Designing a nanobody against a PrcB family protein

A glutamate stands out at this site, a charged side chain leading into a run of valine, glycine and isoleucine along one strand. The target is a protease complex subunit PrcB family protein from Thermaceae, and the binder is a nanobody.

Target sequence: PRRKPGPNPPAFLTWPPAPSVDFRTRSVAAFFWGLKPTGGYGLEVVGITYAGGTARVILNLQSPRPGAIVTQALTSPYVILELERVSRVVFTEPSGRVLAEARE

Starting nanobody: QLQLVESGGGLVQAGGSLRLSCTASGSGYPNGWFRQGPGKEREFVAYISRFNGKAYYADSVKGRFTISRDNAKNTLYLQMNSLKSEDTAVYYCAAVVKGPYRPFFVWGKGTRVTVSS

Co-folded model of the target and the binder:
């Protein structure tokens, strides 16, 4: 992939070998929300828009409400997406708030 | 293969209403509406969360458009009220699909909405 995972990746990261991504015409991007103490955290892709060599990936991030019944296990929400060929990816909420960005 | 089919577009006078529908063939789960106006980039319109059913809207349509789903029919709707000339666009429904290796984003073929003044 064209982008490394977040600051605390597992010791080894392995991508599936096939079908291959043709990086001359496609890009791959990842967002790692980070380690969470429980279940109940949601990460959804709302959509992707493209402008000027930049892909804007719109994400909906949801945390459990106080008092919600959740699994008592560590979780690590993430998404890995295949995109049209771009030089920059910006992850935002639907409001436009920037969550993260990456460059080639 | 997954196909998303939009319907309900047409010509309407400003101030009028239209209801768009999107039906998925196959295992798709459409959750969002986007639009592309003449000479413009495709832009976000509305999204309904698969996780909790909450709806989200672009500021330009908030209060006028309502997104909803009929899960039994696997059909996504967009109720558009108080239409303005600026709403003229091709409207696309959208879904994220789990692929064998990575999820990918798909669009429908679009339905044209023209708002005349």
């Amino acid at each position: 992939p064209r982008r490394k995972p977040g600051p605390n990746p597992p010791a080894f990261l392995t991508w599936p070998p096939a079908p291959s991504v043709d990086f001359r015409t496609r890009s791959v991007a990842a967002f790692f929300w980070g380690l969470k103490p429980t279940g109940g955290y949601g990460l959804e892709v709302v959509g992707i828009t493209y402008a000027g060599g930049t892909a804007r990936v719109i994400l909906n991030l949801q945390s459990p409400r106080p008092g919600a019944i959740v699994t008592q296990a560590l979780t690590s929400p993430y998404v890995i997406l295949e995109l049209e060929r771009v030089s920059r990816v910006v992850f935002t909420e639907p409001s436009g708030r920037v969550l993260a960005e990456a460059r080639e | 293969q997954l196909q998303l089919v939009e319907s309900g577009g047409g010509l309407v006078q400003a101030g009028g209403s239209l209801r768009l529908s999107c039906t998925a063939s196959g295992s798709g789960y459409p959750n969002g509406w986007f639009r592309q106006g003449p000479g413009k980039e495709r832009e976000f319109v509305a999204y309904i969360s698969r996780f909790n059913g909450k709806a989200y809207y672009a500021d330009s349509v908030k209060g006028r458009f309502t997104i909803s789903r009929d899960n039994a029919k696997n059909t996504l709707y967009l109720q558009m009220n108080s239409l303005k000339s600026e709403d003229t666009a091709v409207y696309y429904c959208a879904a994220v699909v789990k692929g064998p290796y990575r999820p990918f984003f798909v669009w429908g073929k679009g339905t044209r909405v023209t708002v005349s003044s």

Numbering is sequential along each chain, with no antibody scheme, and all mutations are in the binder. Every structure and binding change here is a computational prediction, not an observation.

At the start, binder Tyr47, Ser49, Arg50 and Phe51 gather around that glutamate, target Glu44. Binder Phe34, Phe44, Val96 and Phe105 cover the strand beyond it, while binder residues 101 to 103 reach target Ala18, Pro19, Ile80 and Leu81. This design is the first running best, and each trial mutates the running best and is compared with it.

Trial 1. Does binding to the target get worse or better with S49G+F51G? Prediction: Worse, most likely. Binder Ser49 hydrogen-bonds to target Glu44 and binder Phe51 rests against it. Glycines remove both side chains, and the variant has no reliable placement. Lost support for Glu44 is a plausible cause, as is a more flexible loop.

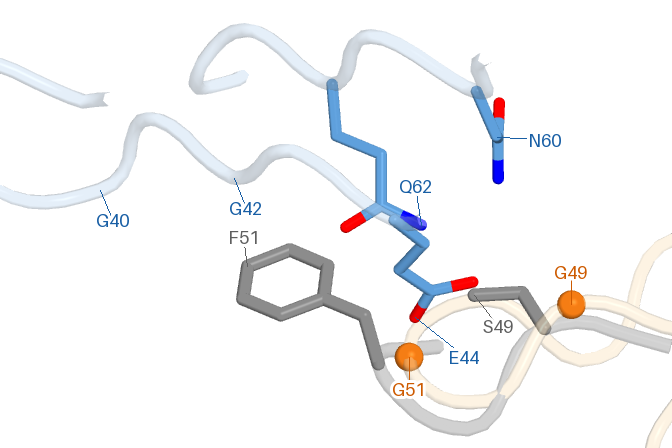
S49G+F51G near target Gly42, Glu44 and Gln62, with old side chains in gray, new ones in orange and target residues in blue. Throughout, dashed lines are the polar contacts of just the one model drawn; a bond that most other predictions lack is treated as absent in the text.

Trial 2. Does the R102G variant outperform the running best at binding? Prediction: No, it underperforms. Binder Arg102 leans on target Ile80, and with glycine the complex cannot be modelled with confidence. The long side chain may help seat the starting loop.

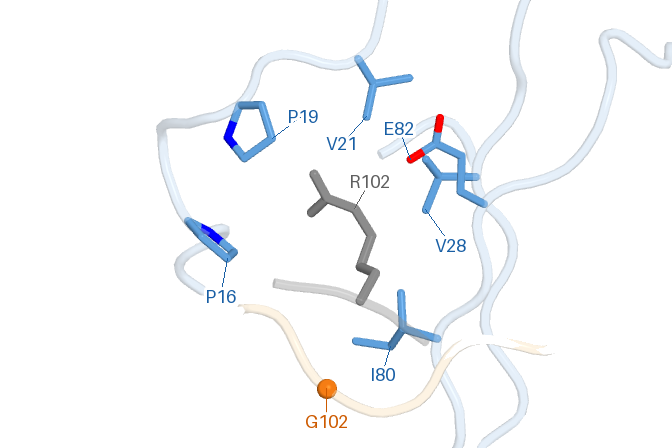
R102G, laid onto the earlier design's pose, near target Pro19, Ile80 and Glu82.

Trial 3. Is complex formation favoured or disfavoured by Y101M+F105E? Prediction: Disfavoured. Binder Tyr101 touches target Ala18 and Pro19 and hydrogen-bonds to the Ala18 backbone, while binder Phe105 covers target Gly47 and Ile48. The new contacts are uncertain, but methionine lacks the hydroxyl and glutamate brings charge to a nonpolar patch, so either could be responsible.

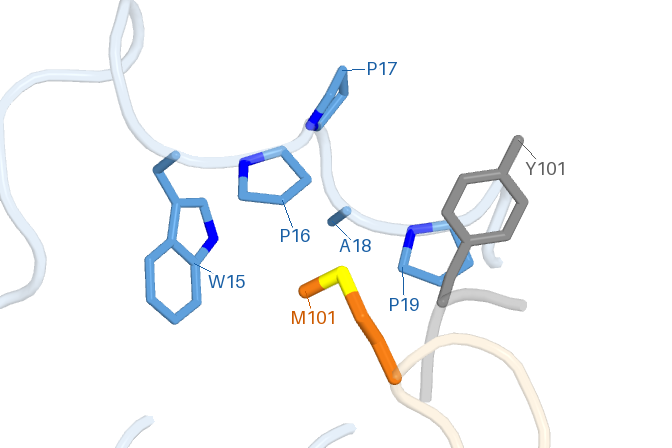
Y101M beside target Trp15, Ala18 and Pro19.

Trial 4. In what direction, if any, would P103L move binding? Prediction: Upward. Binder Pro103 rests on target Leu81. Leucine keeps that contact, reaches target Val79 and forms backbone-to-backbone hydrogen bonds with target Ile80 and Glu82. Proline has no amide hydrogen to donate, so replacing it probably permits this strand-like pairing. Target Glu82 also gains a salt bridge with binder Arg102 and contact with binder Phe104, though binder Tyr101 stops resting on target Ala18. P103L is carried forward.

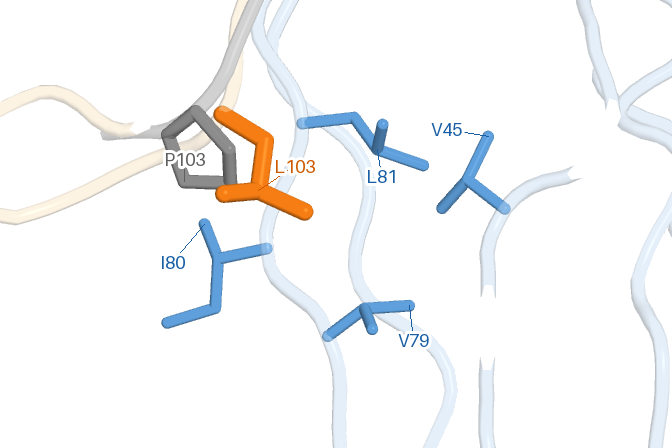
P103L among target Val45, Val79, Ile80 and Leu81.

Trial 5. Does binding get worse or better with S49T+R50G+R102F? Prediction: Worse, most likely. Binder positions 49 and 50 lose their hydrogen bonds to target Glu44, as does binder Asn52 to target Gln62. Binder Phe102 spreads onto target Val21, Val28 and Leu81 but gives up the salt bridge to target Glu82. The added nonpolar contact apparently cannot repay the polar losses.

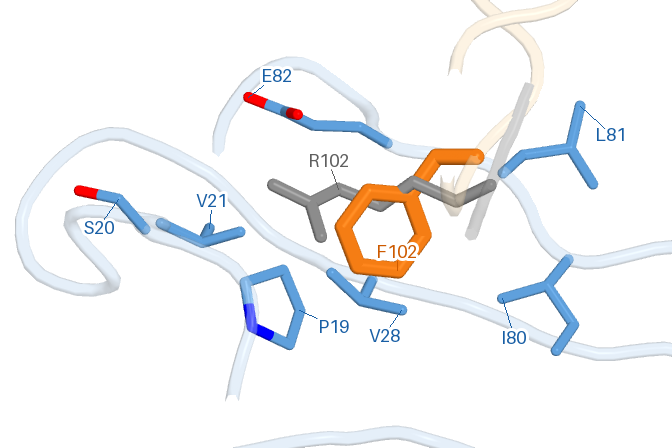
R102F near target Val21, Val28, Ile80 and Glu82.

Trial 6. Does S49N+F105S outperform the running best? Prediction: No, it underperforms by a wide margin. The mutations replace a hydrogen-bond partner of target Glu44 and swap the ring over target Gly47 and Ile48 for a small polar group. No dependable pose emerges, and the two effects cannot be separated.

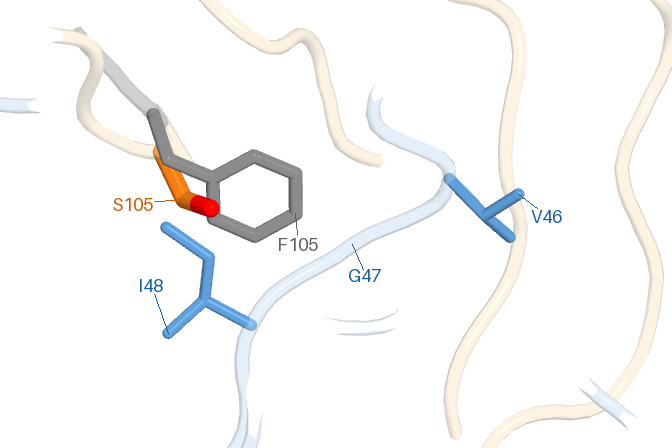
F105S, laid onto the earlier design's pose, beside target Val46, Gly47 and Ile48.

Trial 7. Is complex formation favoured or disfavoured by S49N+F105V? Prediction: Strongly disfavoured. Valine keeps binder position 105 nonpolar, which should suit target Gly47 and Ile48, yet the placement is again uncertain. Suspicion falls on the shared S49N, which may fit poorly against target Glu44, although it is not tested alone.

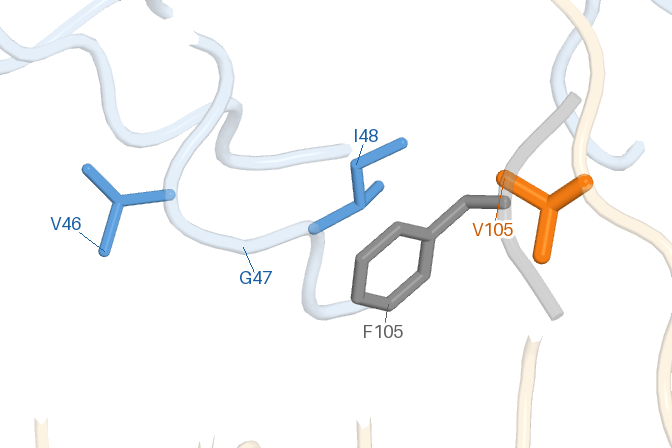
F105V beside target Val46, Gly47 and Ile48.

Trial 8. In what direction, if any, would Y47I+F51W move binding? Prediction: Downward. Binder Ile47 still meets target Val46 but loses tyrosine's hydrogen bond and packing with target Glu44. Binder Trp51 adds contact with target Asn60 and a hydrogen bond to target Gln62. The pose shifts, however, and binder Phe44, Asn52 and Tyr56 each give up an interaction, with Tyr56 now meeting target Pro94. Either the missing hydroxyl or the larger ring could be the cause.

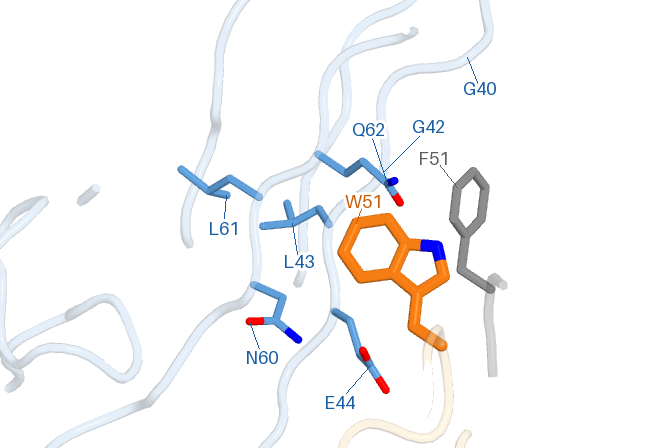
F51W near target Gly42, Glu44, Asn60 and Gln62.

Trial 9. Does binding get worse or better with F51R+V97D+R102G? Prediction: Better, most likely. Binder Arg51 keeps the backbone hydrogen bond to target Glu44, and its long, donor-rich side chain adds bonds to target Gln62 and the Gly40 backbone. Binder position 97 has no steady target contact before or after. Binder Gly102 loses the salt bridge and only grazes target Ile80; binder Leu103 slips off target Val79 and Leu81, while binder Tyr101 finds target Val21. Arg51 looks the likeliest contributor, but nothing isolates it. All three mutations are kept.

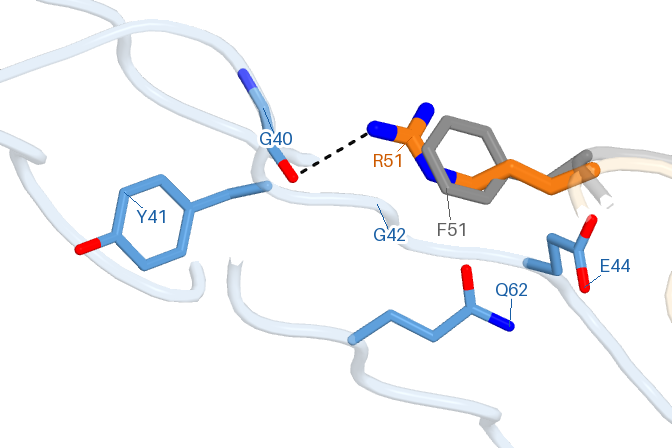
F51R near target Gly40, Gly42, Glu44 and Gln62.

Trial 10. Does F104T+F105I outperform the running best? Prediction: Yes, it outperforms. Binder Thr104 brushes target Glu82 and binder Ile105 sits on target Gly47 and Ile48, just as the phenylalanines do, so the contacts do not explain the gain. Both new residues are beta-branched, which may suit an extended backbone. Both are carried forward.

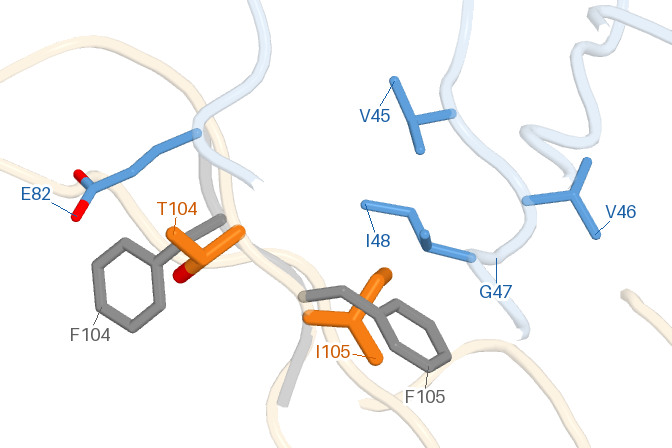
F104T+F105I with target Gly47, Ile48 and Glu82.

Trial 11. Is complex formation favoured or disfavoured by G102I? Prediction: Disfavoured. Isoleucine presses against target Ile80, Leu81 and Glu82, which glycine only skims, but binder Tyr101 loses target Val21. A branched side chain here may nudge its neighbour out of place.

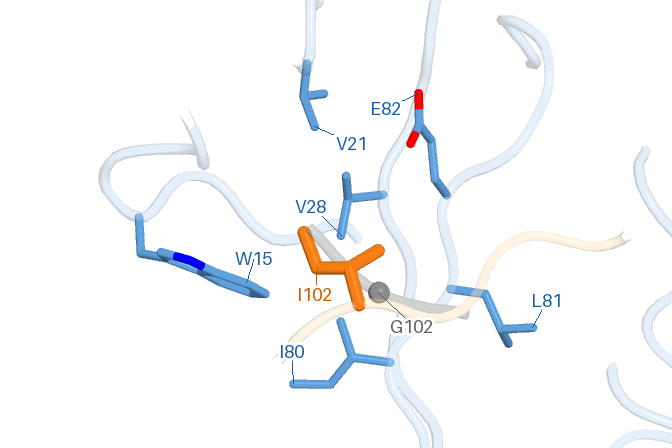
G102I near target Val21, Ile80, Leu81 and Glu82.

Trial 12. In what direction, if any, would N52D move binding? Prediction: No direction; it stays about level. Binder Asp52 hydrogen-bonds to target Gln62, which asparagine hardly reaches. The cost of drawing a charged group out of water may cancel the benefit. Asn52 stays.

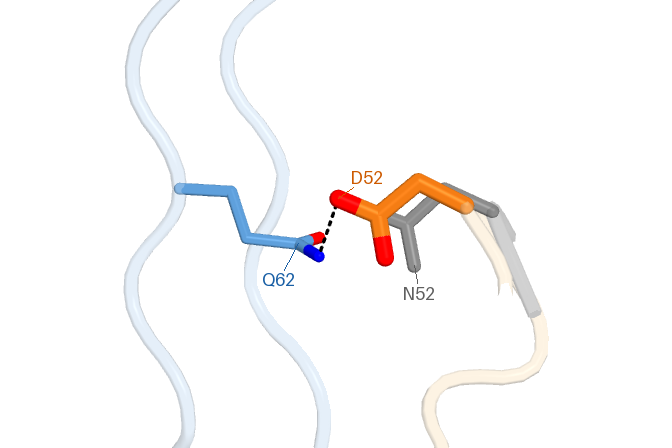
N52D beside target Gln62.

Trial 13. Does binding get worse or better with Y47N+R51Y? Prediction: Much worse, most likely. Binder Tyr47 hydrogen-bonds to target Glu44 and lies against target Val46 and Asn60, while binder Arg51 bonds to target Gly40, Glu44 and Gln62. The variant cannot be placed reliably. Asparagine is probably too short to stand in for tyrosine, and tyrosine cannot match arginine's several donors.

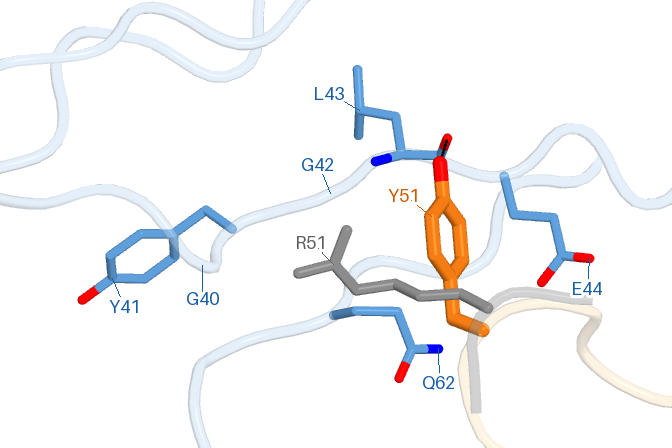
R51Y near target Gly40, Glu44 and Gln62.

Trial 14. Does Y56L+V96R outperform the running best? Prediction: Yes, it outperforms. Binder Leu56 stays against target Asn60, without tyrosine's hydrogen bond. Binder Arg96 keeps valine's contact with target Val45 and adds a hydrogen bond to its backbone, while binder Leu103 settles onto target Val45 and Val79. These gains plausibly outweigh the lost bond, though the credit belongs to the pair. Both join the running best.

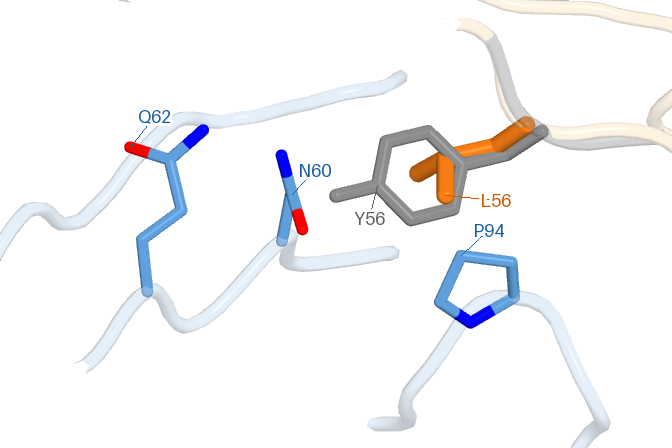
Y56L near target Asn60, Gln62 and Pro94.

Trial 15. Is complex formation favoured or disfavoured by Y47W+R51K? Prediction: Disfavoured. Binder Trp47 still lies against target Glu44 and Val46 but makes no hydrogen bond. Binder Lys51 merely touches target Glu44, losing arginine's bonds to it and to target Gly40 and Gln62. Binder Ser49 and Arg96 each lose a hydrogen bond too. Conserving ring and charge seems insufficient when donor geometry changes.

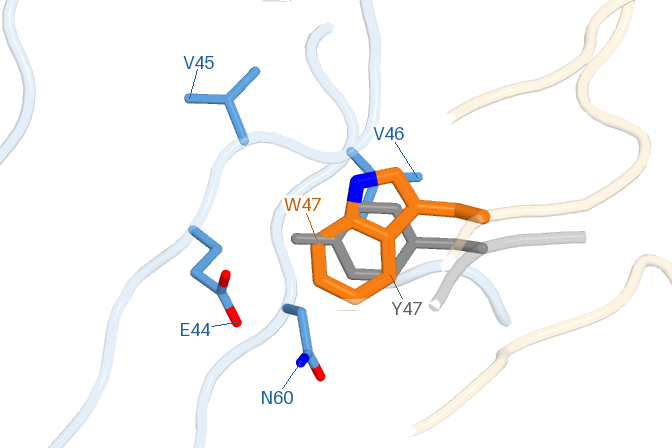
Y47W beside target Glu44, Val46 and Asn60.

Trial 16. In what direction, if any, would G99L move binding? Prediction: No direction; it roughly stays put. Leucine rests on target Glu82, which glycine scarcely meets. Binder Leu103 and Ile105 gain packing, and binder Thr104 bonds to the target Glu82 backbone. Why these additions bring no predicted benefit is unclear. Gly99 stays.

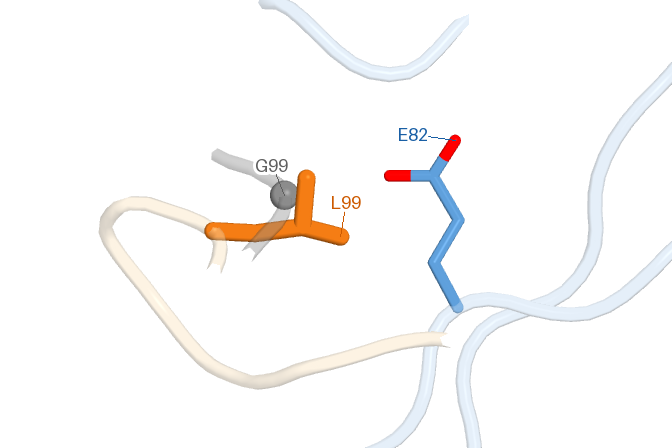
G99L beside target Glu82.

Trial 17. Does binding get worse or better with R50E+I105F? Prediction: Worse, most likely. Binder position 50 only grazes target Glu44 either way, but glutamate puts like charges near each other. Binder Phe105 adds target Val46 to its contacts, while binder Leu103 loses target Val45. Repulsion, crowding or both may be at work.

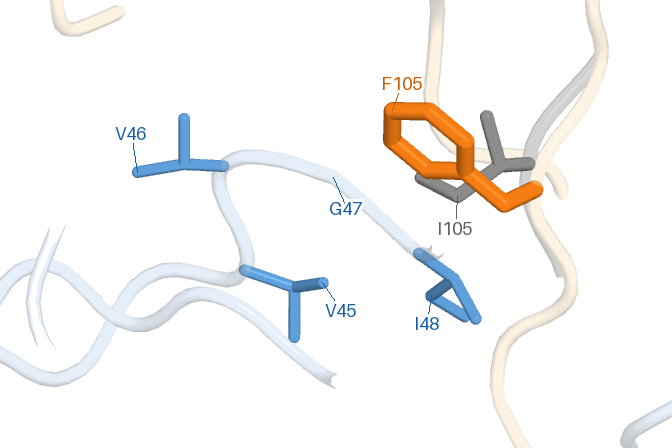
I105F along target Val45, Val46, Gly47 and Ile48.

Trial 18. Does G102W+I105N outperform the running best? Prediction: No, it falls far short. Binder Trp102 spreads over target Val21, Val28, Ile80 and Glu82, while binder Tyr101 and Leu103 lose target Val21 and Val79, respectively. Binder Asn105 keeps target Ile48 but loses Gly47, and binder Lys54 comes near the like-charged target Arg65. Bulk in the loop and polarity on a nonpolar patch could both contribute.

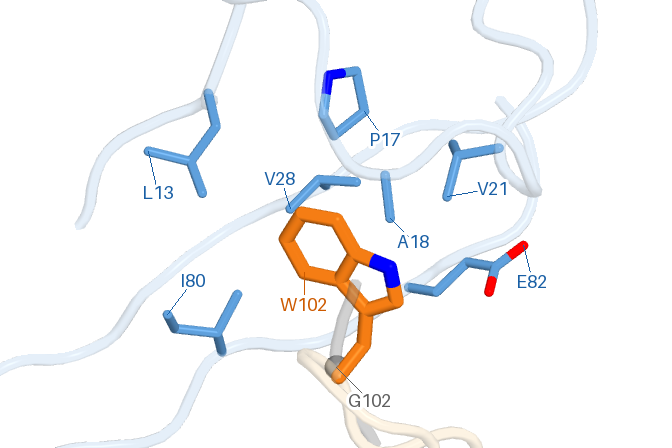
G102W among target Val21, Val28, Ile80 and Glu82.

The overall best is the design from trial 14, carrying F51R+Y56L+V96R+V97D+R102G+P103L+F104T+F105I. It is predicted to bind far better than the start, with moderate confidence in its modelled interface.

Final nanobody: QLQLVESGGGLVQAGGSLRLSCTASGSGYPNGWFRQGPGKEREFVAYISRRNGKALYADSVKGRFTISRDNAKNTLYLQMNSLKSEDTAVYYCAARDKGPYGLTIVWGKGTRVTVSS

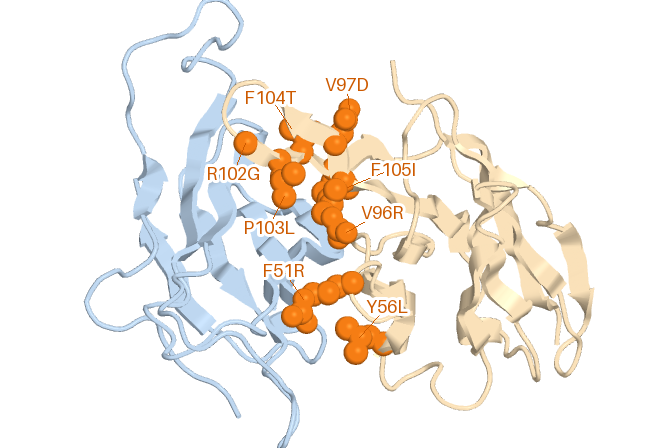
The whole final complex, with the target pale blue, the binder pale orange and side chains that differ from the start as orange spheres.

What does this target want from a binder? Around target Glu44 and Gln62, the predictions favour well-placed hydrogen bonds from binder Tyr47, Ser49 and Arg51. Every variant replacing one of these is predicted to bind less well, though always alongside another mutation. The favoured design also engages the target's backbone: binder Arg51 at target Gly40, binder Arg96 at target Val45, and the main chain of binder Leu103 at target Ile80 and Glu82. Leucine in place of proline there is the only predicted gain traced to a single mutation.

Along target Val45 to Thr49, the predictions favour nonpolar cover, supplied by binder Ile105 and the unvaried Phe34 and Phe44. They argue against polar residues at binder position 105, though only in combined mutations, and against bulky nonpolar ones at binder position 102. Glycine at 102 needs care, since it is disfavoured alone in the starting design and is kept only together with other mutations. Above all, the predictions discourage adding contact at the expense of the hydrogen bonds around target Glu44.